Student: The target is the putative septation protein SpoVG, and the site spans a helix and a neighbouring strand.

Its sequence is: MVEITEVRIYKMENSGNLKAYATVTLDESYAVHGLKVLEGEKGLWVSMPATKSKKTGEFKDVFHPISPEAREGLVAAVLLKYGDDGVGEAS

The starting nanobody is: QLQLVESGGGLVQAGGSLRLSCTASGSAYGMGWFRQGPGKEREFVAYIRFRTGTTYYADSVKGRFTISRDNAKNTLYLQMNSLKSEDTAVYYCAALTPTRQFVMVWGKGTRVTVSS

Modelled complex:
Amino acid sequence: MVEITEVRIYKMENSGNLKAYATVTLDESYAVHGLKVLEGEKGLWVSMPATKSKKTGEFKDVFHPISPEAREGLVAAVLLKYGDDGVGEAS
Amino acid sequence: QLQLVESGGGLVQAGGSLRLSCTASGSAYGMGWFRQGPGKEREFVAYIRFRTGTTYYADSVKGRFTISRDNAKNTLYLQMNSLKSEDTAVYYCAALTPTRQFVMVWGKGTRVTVSS
Repeated sequence: MVEITEVRIYKMENSGNLKAYATVTLDESYAVHGLKVLEGEKGLWVSMPATKSKKTGEFKDVFHPISPEAREGLVAAVLLKYGDDGVGEAS
Repeated sequence: QLQLVESGGGLVQAGGSLRLSCTASGSAYGMGWFRQGPGKEREFVAYIRFRTGTTYYADSVKGRFTISRDNAKNTLYLQMNSLKSEDTAVYYCAALTPTRQFVMVWGKGTRVTVSS
């Protein structure tokens, strides 16, 4: 199981659904940029790094977990860090 | 669809203990607690992953707070010991839902006041 060894949060100042950008480090070895913390009607969620498809106009993930356990671990790490006053704060 | 109901908040003297409870109406991948103190933003407190039992704590509560789960009753607990005035806050139960996007949702909160 790949371990998430660091999360950095870059909070947005503006009102709106985009609350932060995030970068995660995997096994102290790989950095993944472009994750986003978003506020939806039911709560916070994490958008994976994505590009827009020319064919469909839809966004496709360029990086994402492929098992529920891996997805839970990644999303929890990002959201818990987003809520932590003492780590990764930009404000 | 997922409902979270907190209980156990109240007034307690510094150095005291309090146990918060949260019941969930459905499935979650994990649950935890956030809190919002006077004039502060909502902050992370503790979280437990249900599949592995792995627990996470904010540095400010490590060694004083313990998160646990009663699987039979679908109930999450936060045991808060050695309470400080800085722990005064509304405590929100949170759950990571099994939706496609893994949304973290929270309840209405329960107030904890720690008097000096």

Tutor: Every structure and binding change here is predicted, not measured. Numbering runs sequentially along each chain, not by an antibody scheme, and all replacements are in the binder.

Student: Binder Y47 rests on target A76 and L80, and Q101 on target W45. How does Y47->F/Q101->V compare with the parent sequence?

Tutor: Its predicted affinity falls far short. No reliable pose emerges, so contacts cannot explain why, and neither replacement can be singled out.

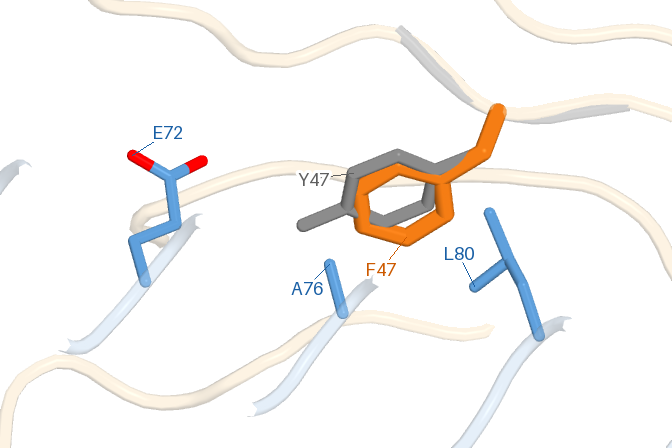
Y47->F laid onto the parent's pose, with the old side chain gray, the new one orange, and target E72, A76 and L80 blue. Only one of the repeated predictions is pictured each time, with dashes for its possible hydrogen bonds; the discussion ignores those that don't recur across predictions.

Student: How does binding shift, if at all, with Q101->I, beside target W45?

Tutor: Predicted binding hardly shifts. Isoleucine also meets W45, suggesting the glutamine amide is dispensable. Q101 stays.

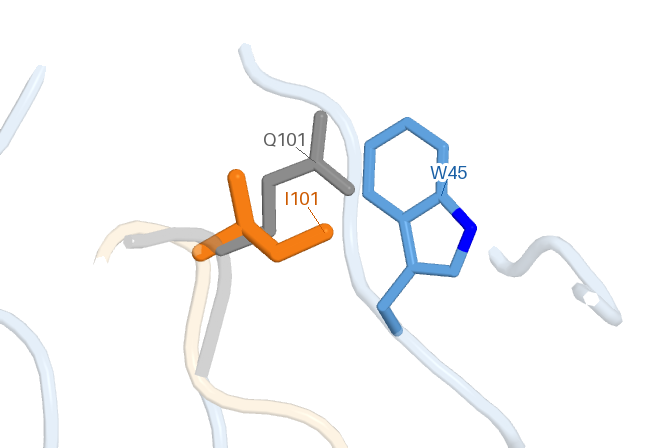
Q101->I beside target W45.

Student: R49 forms a salt bridge with target E72 and hydrogen-bonds to the target's E69 backbone. F102 touches target P68, R71, E72 and V75. Is SpoVG bound less tightly after R49->H/F102->V?

Tutor: Yes, less tightly, by prediction. The pose is uncertain; losing charge, bulk or both may be responsible.

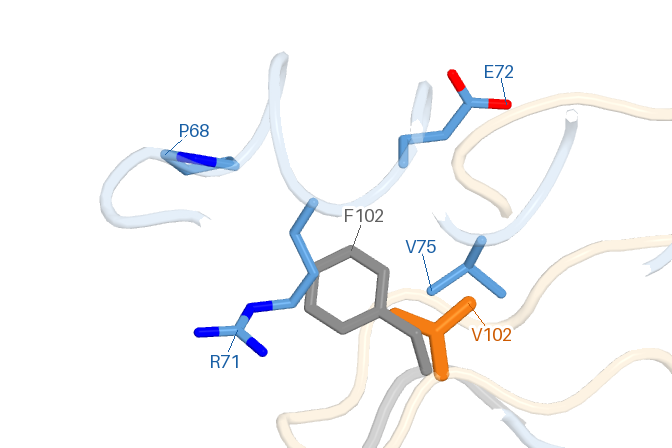
F102->V with target P68, R71, E72 and V75.

Student: Y29, like R49, contacts target E72. Might Y29->R/R49->K bind more poorly?

Tutor: Yes, poorer binding is expected, with no dependable pose. Positive charge near E72 is apparently not enough.

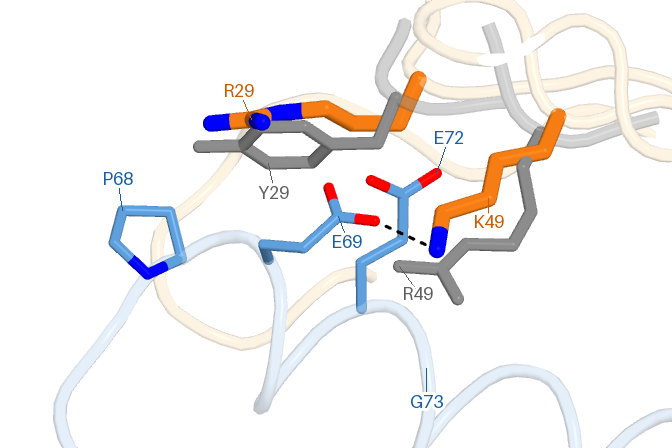
Y29->R/R49->K with target P68, E69, E72 and G73.

Student: R51 makes a salt bridge with target E69. How does R51->F compare with the parent sequence?

Tutor: It is predicted to outperform it by far, and becomes the parent sequence. F51 lies against target P68, E69 and E72, with a backbone hydrogen bond to E72, and binder Y47 gains a hydrogen bond to E72 too. Covering the proline and the glutamates' carbon stems probably outweighs an exposed salt bridge.

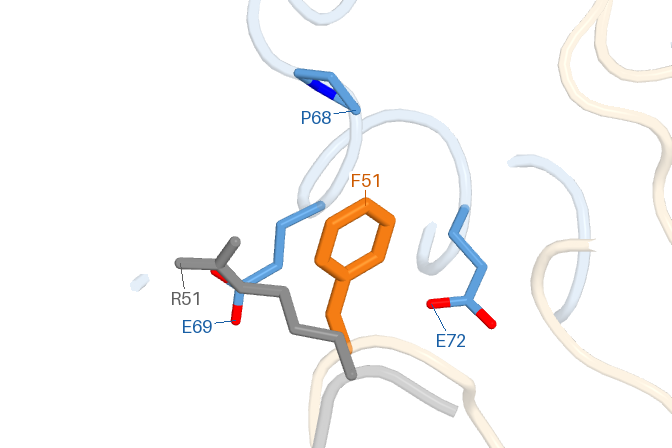
R51->F with target P68, E69 and E72.

Student: Y29 now only grazes target P68 and E72. How does binding shift with Y29->W?

Tutor: Sharply downward, in the prediction. Tryptophan meets both residues more fully, so the contacts don't explain the loss.

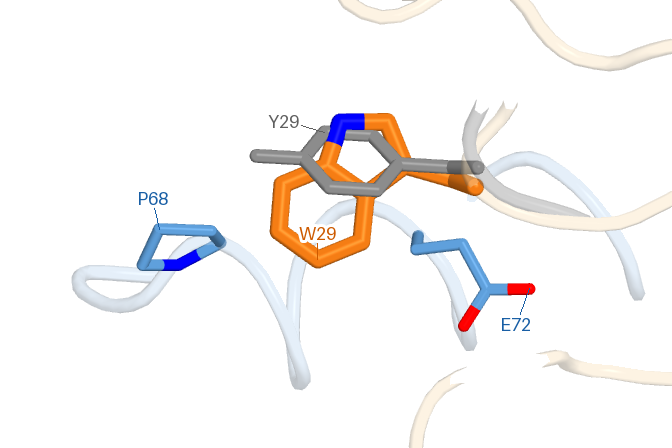
Y29->W with target P68 and E72.

Student: Q101 touches target W45, and F102 target P68, R71, E72 and V75. Is binding less tight after Q101->D/F102->M?

Tutor: No, it is modelled as tighter, and both replacements carry forward. D101 only brushes W45, while M102 keeps those helix contacts except P68. A flexible chain may fit the helix better, though either replacement could supply the gain.

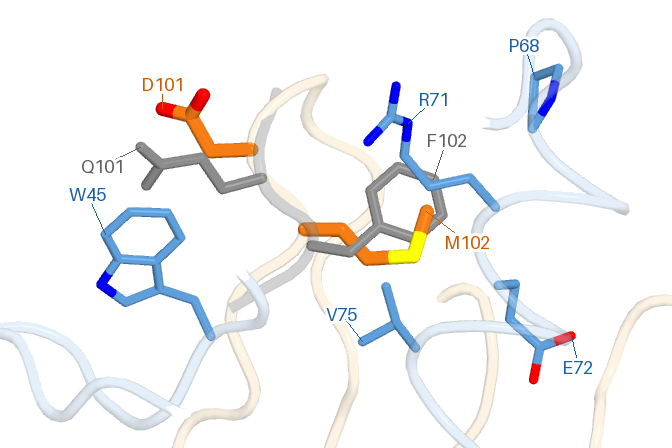
Q101->D/F102->M with target W45, P68, R71, E72 and V75.

Student: Y47 hydrogen-bonds to target E72 and touches A76 and L80. Might Y47->F alone bind more poorly?

Tutor: Yes, poorer binding is expected. F47 retains only L80, and binder L96 loses target V75. The hydroxyl probably helps seat the binder against the helix.

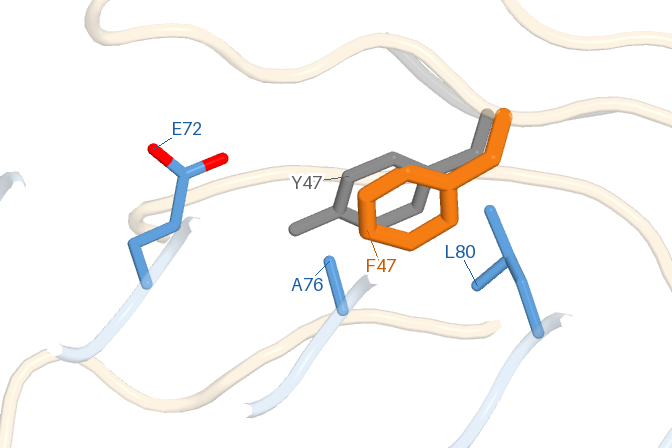
Y47->F with target E72, A76 and L80.

Student: F51 covers target P68, E69 and E72, and V103 meets target K42 and G43. How does F51->S/V103->P compare?

Tutor: Its computed affinity is far below the parent sequence's. S51 merely skims E69, and P103 keeps only K42. Serine removes a broad surface, and proline may distort the backbone beside the target strand; either could matter.

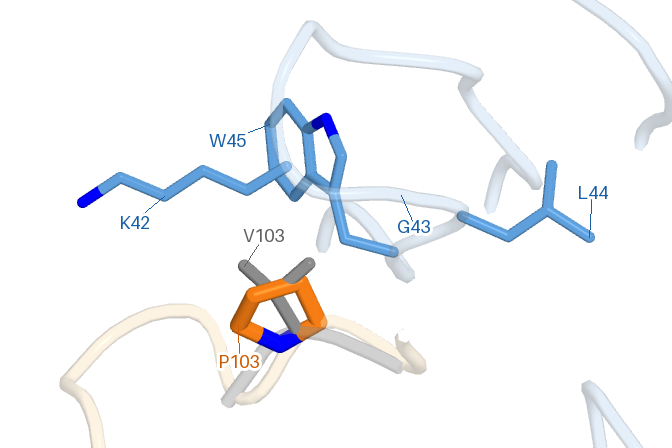
V103->P with target K42, G43, L44 and W45.

Student: Y29 sits against target P68 and E72, and M102 against target R71, E72 and V75. Does binding shift with Y29->F/M102->Y?

Tutor: It is predicted to shift downward. Those contacts persist and Y102 adds P68, leaving the decline unexplained.

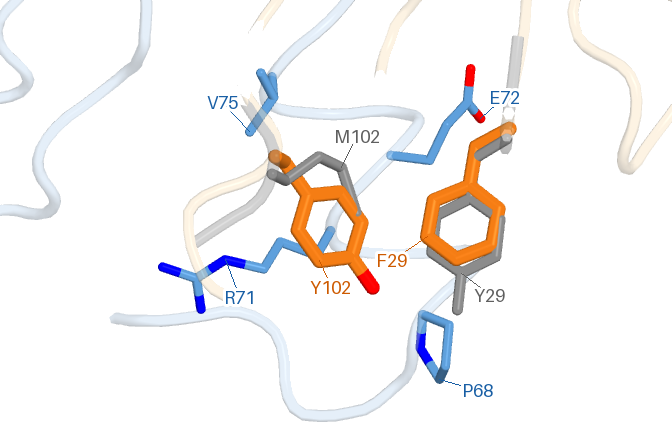
Y29->F/M102->Y with target P68, R71, E72 and V75.

Student: M102 has those same helix contacts, and V105 just reaches target K42. Is SpoVG held less tightly after M102->H/V105->Q?

Tutor: Yes, much less tightly in the model, with no trustworthy pose. A polar ring may suit target V75 poorly, but the two effects aren't separated.

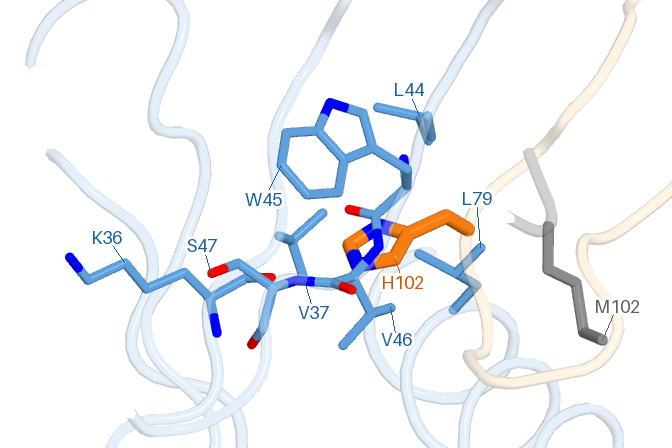
M102->H laid onto the parent's pose, with target residues including L44, W45 and L79.

Student: With R49 paired to target E72 and V105 grazing target K42, might R49->N/V105->D bind more poorly?

Tutor: Yes, much poorer binding is expected, and the mutant cannot be placed reliably. Asparagine cannot form the salt bridge, although the aspartate may also hurt.

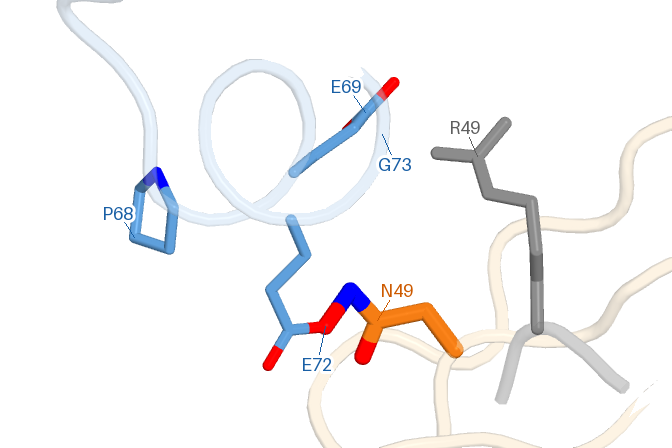
R49->N with target P68, E69, E72 and G73.

Student: R100 makes only glancing contact with target R71. How does R100->Q compare with the parent sequence?

Tutor: Their predicted affinities match closely, and R100 stays. Glutamine's contact is equally marginal, so charge here seems to matter little.

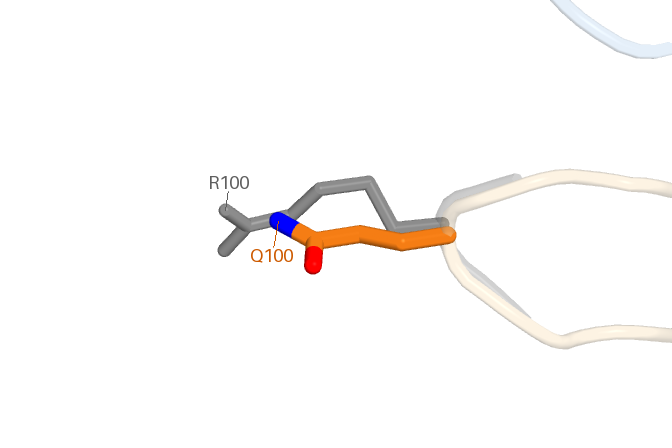
R100->Q, with no target residue close enough to draw.

Student: F51 spans target P68, E69 and E72. How does binding shift with F51->Y?

Tutor: Predicted binding drops steeply. Tyrosine keeps only E69; its added hydroxyl probably stops the ring from settling as phenylalanine does.

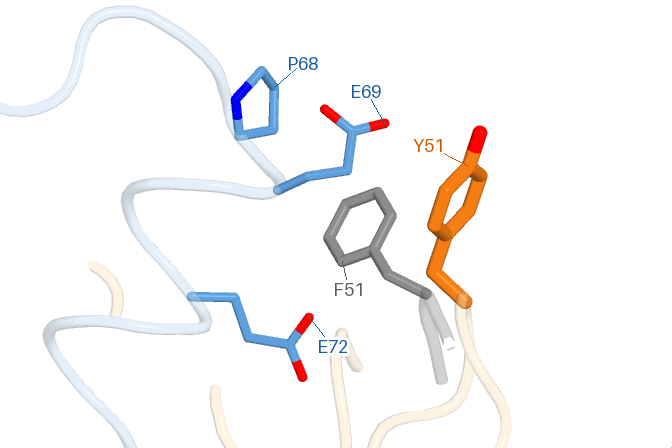
F51->Y with target P68, E69 and E72.

Student: Y29 contacts target P68 and E72, and M102 target R71, E72 and V75. Is binding less tight after Y29->W/M102->P?

Tutor: No, it is predicted to be tighter, and this mutant becomes the parent sequence. W29 adds R71, while P102 keeps R71 and V75. Binder R100 gains a backbone hydrogen bond to R71, and binder L96 trades target A76 for E72. Since tryptophan fares badly alongside Q101 and F102, compact proline may make room for it or reshape the loop.

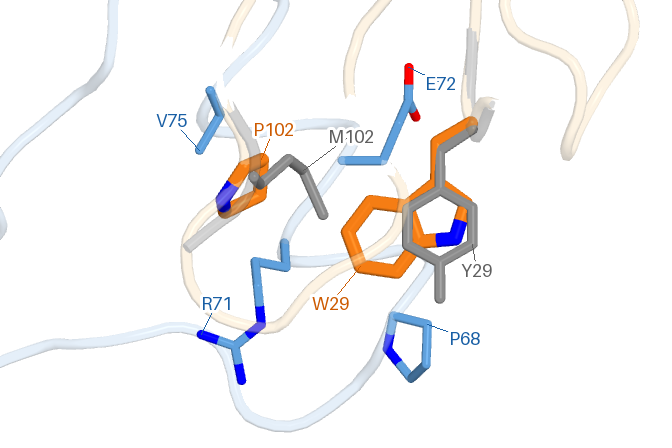
Y29->W/M102->P with target P68, R71, E72 and V75.

Student: W29 covers target P68, R71 and E72, and V103 target K42 and G43. Might W29->Q/V103->M bind more poorly?

Tutor: Yes, far poorer binding is expected. Q29 keeps only E72 and binder F44 loses target D84, although M103 adds target W45. Losing the ring is a plausible cause, but methionine may contribute.

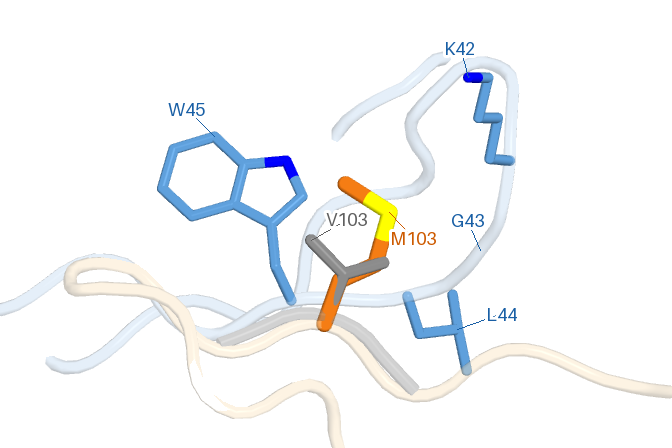
V103->M with target K42, G43, L44 and W45.

Student: How does W29->R compare, changing only that ring over target P68, R71 and E72?

Tutor: It falls far short in predicted affinity. R29 touches only E72, binder F51 loses target P68 and E72, and binder F44 loses target D84. A new salt bridge from binder D101 to target R71 doesn't compensate. Tryptophan probably supports its neighbours' packing as well as its own.

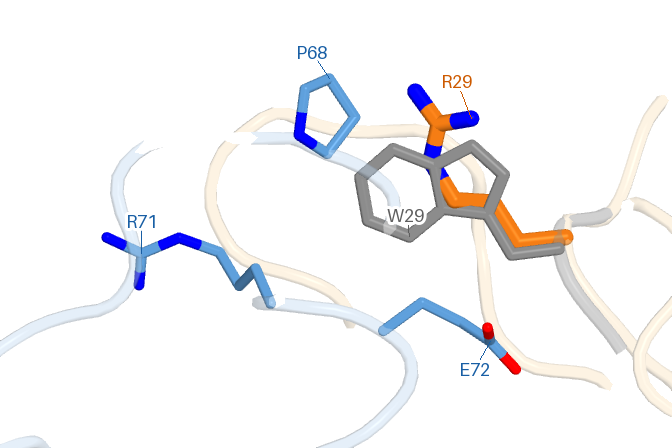
W29->R with target P68, R71 and E72.

Student: Which design ranks highest overall?

Tutor: Y29->W/R51->F/Q101->D/F102->P, predicted to bind far better than the start, with a confidently modelled interface.

Its sequence is: QLQLVESGGGLVQAGGSLRLSCTASGSAWGMGWFRQGPGKEREFVAYIRFFTGTTYYADSVKGRFTISRDNAKNTLYLQMNSLKSEDTAVYYCAALTPTRDPVMVWGKGTRVTVSS

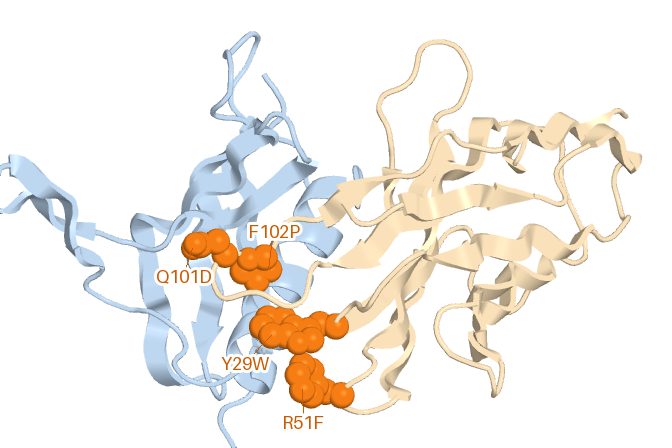
The final complex, target pale blue and binder pale orange, with side chains that differ from the start as orange spheres.

Student: What does this target want from a binder?

Tutor: The predictions favor rings over the target's P68 to E72 stretch: phenylalanine at binder position 51, and tryptophan at 29 when paired with P102, which meets target R71 and V75. They also favor giving target E72 polar partners, the Y47 hydroxyl and probably R49.

Along the target strand, binder V103 meets K42 and G43, while binder M104 pairs backbones with L44 and binder W106 leans on it. Binder F44 and Y56 cover target L80. None of these is varied alone, so their preferences remain open.

The predictions disfavor arginine or tyrosine at 51, arginine at 29, phenylalanine at 47, and W29 alongside Q101 and F102. Positions 100 and 101 appear more forgiving. Although the helix is charged, close fit seems to count for more than extra salt bridges.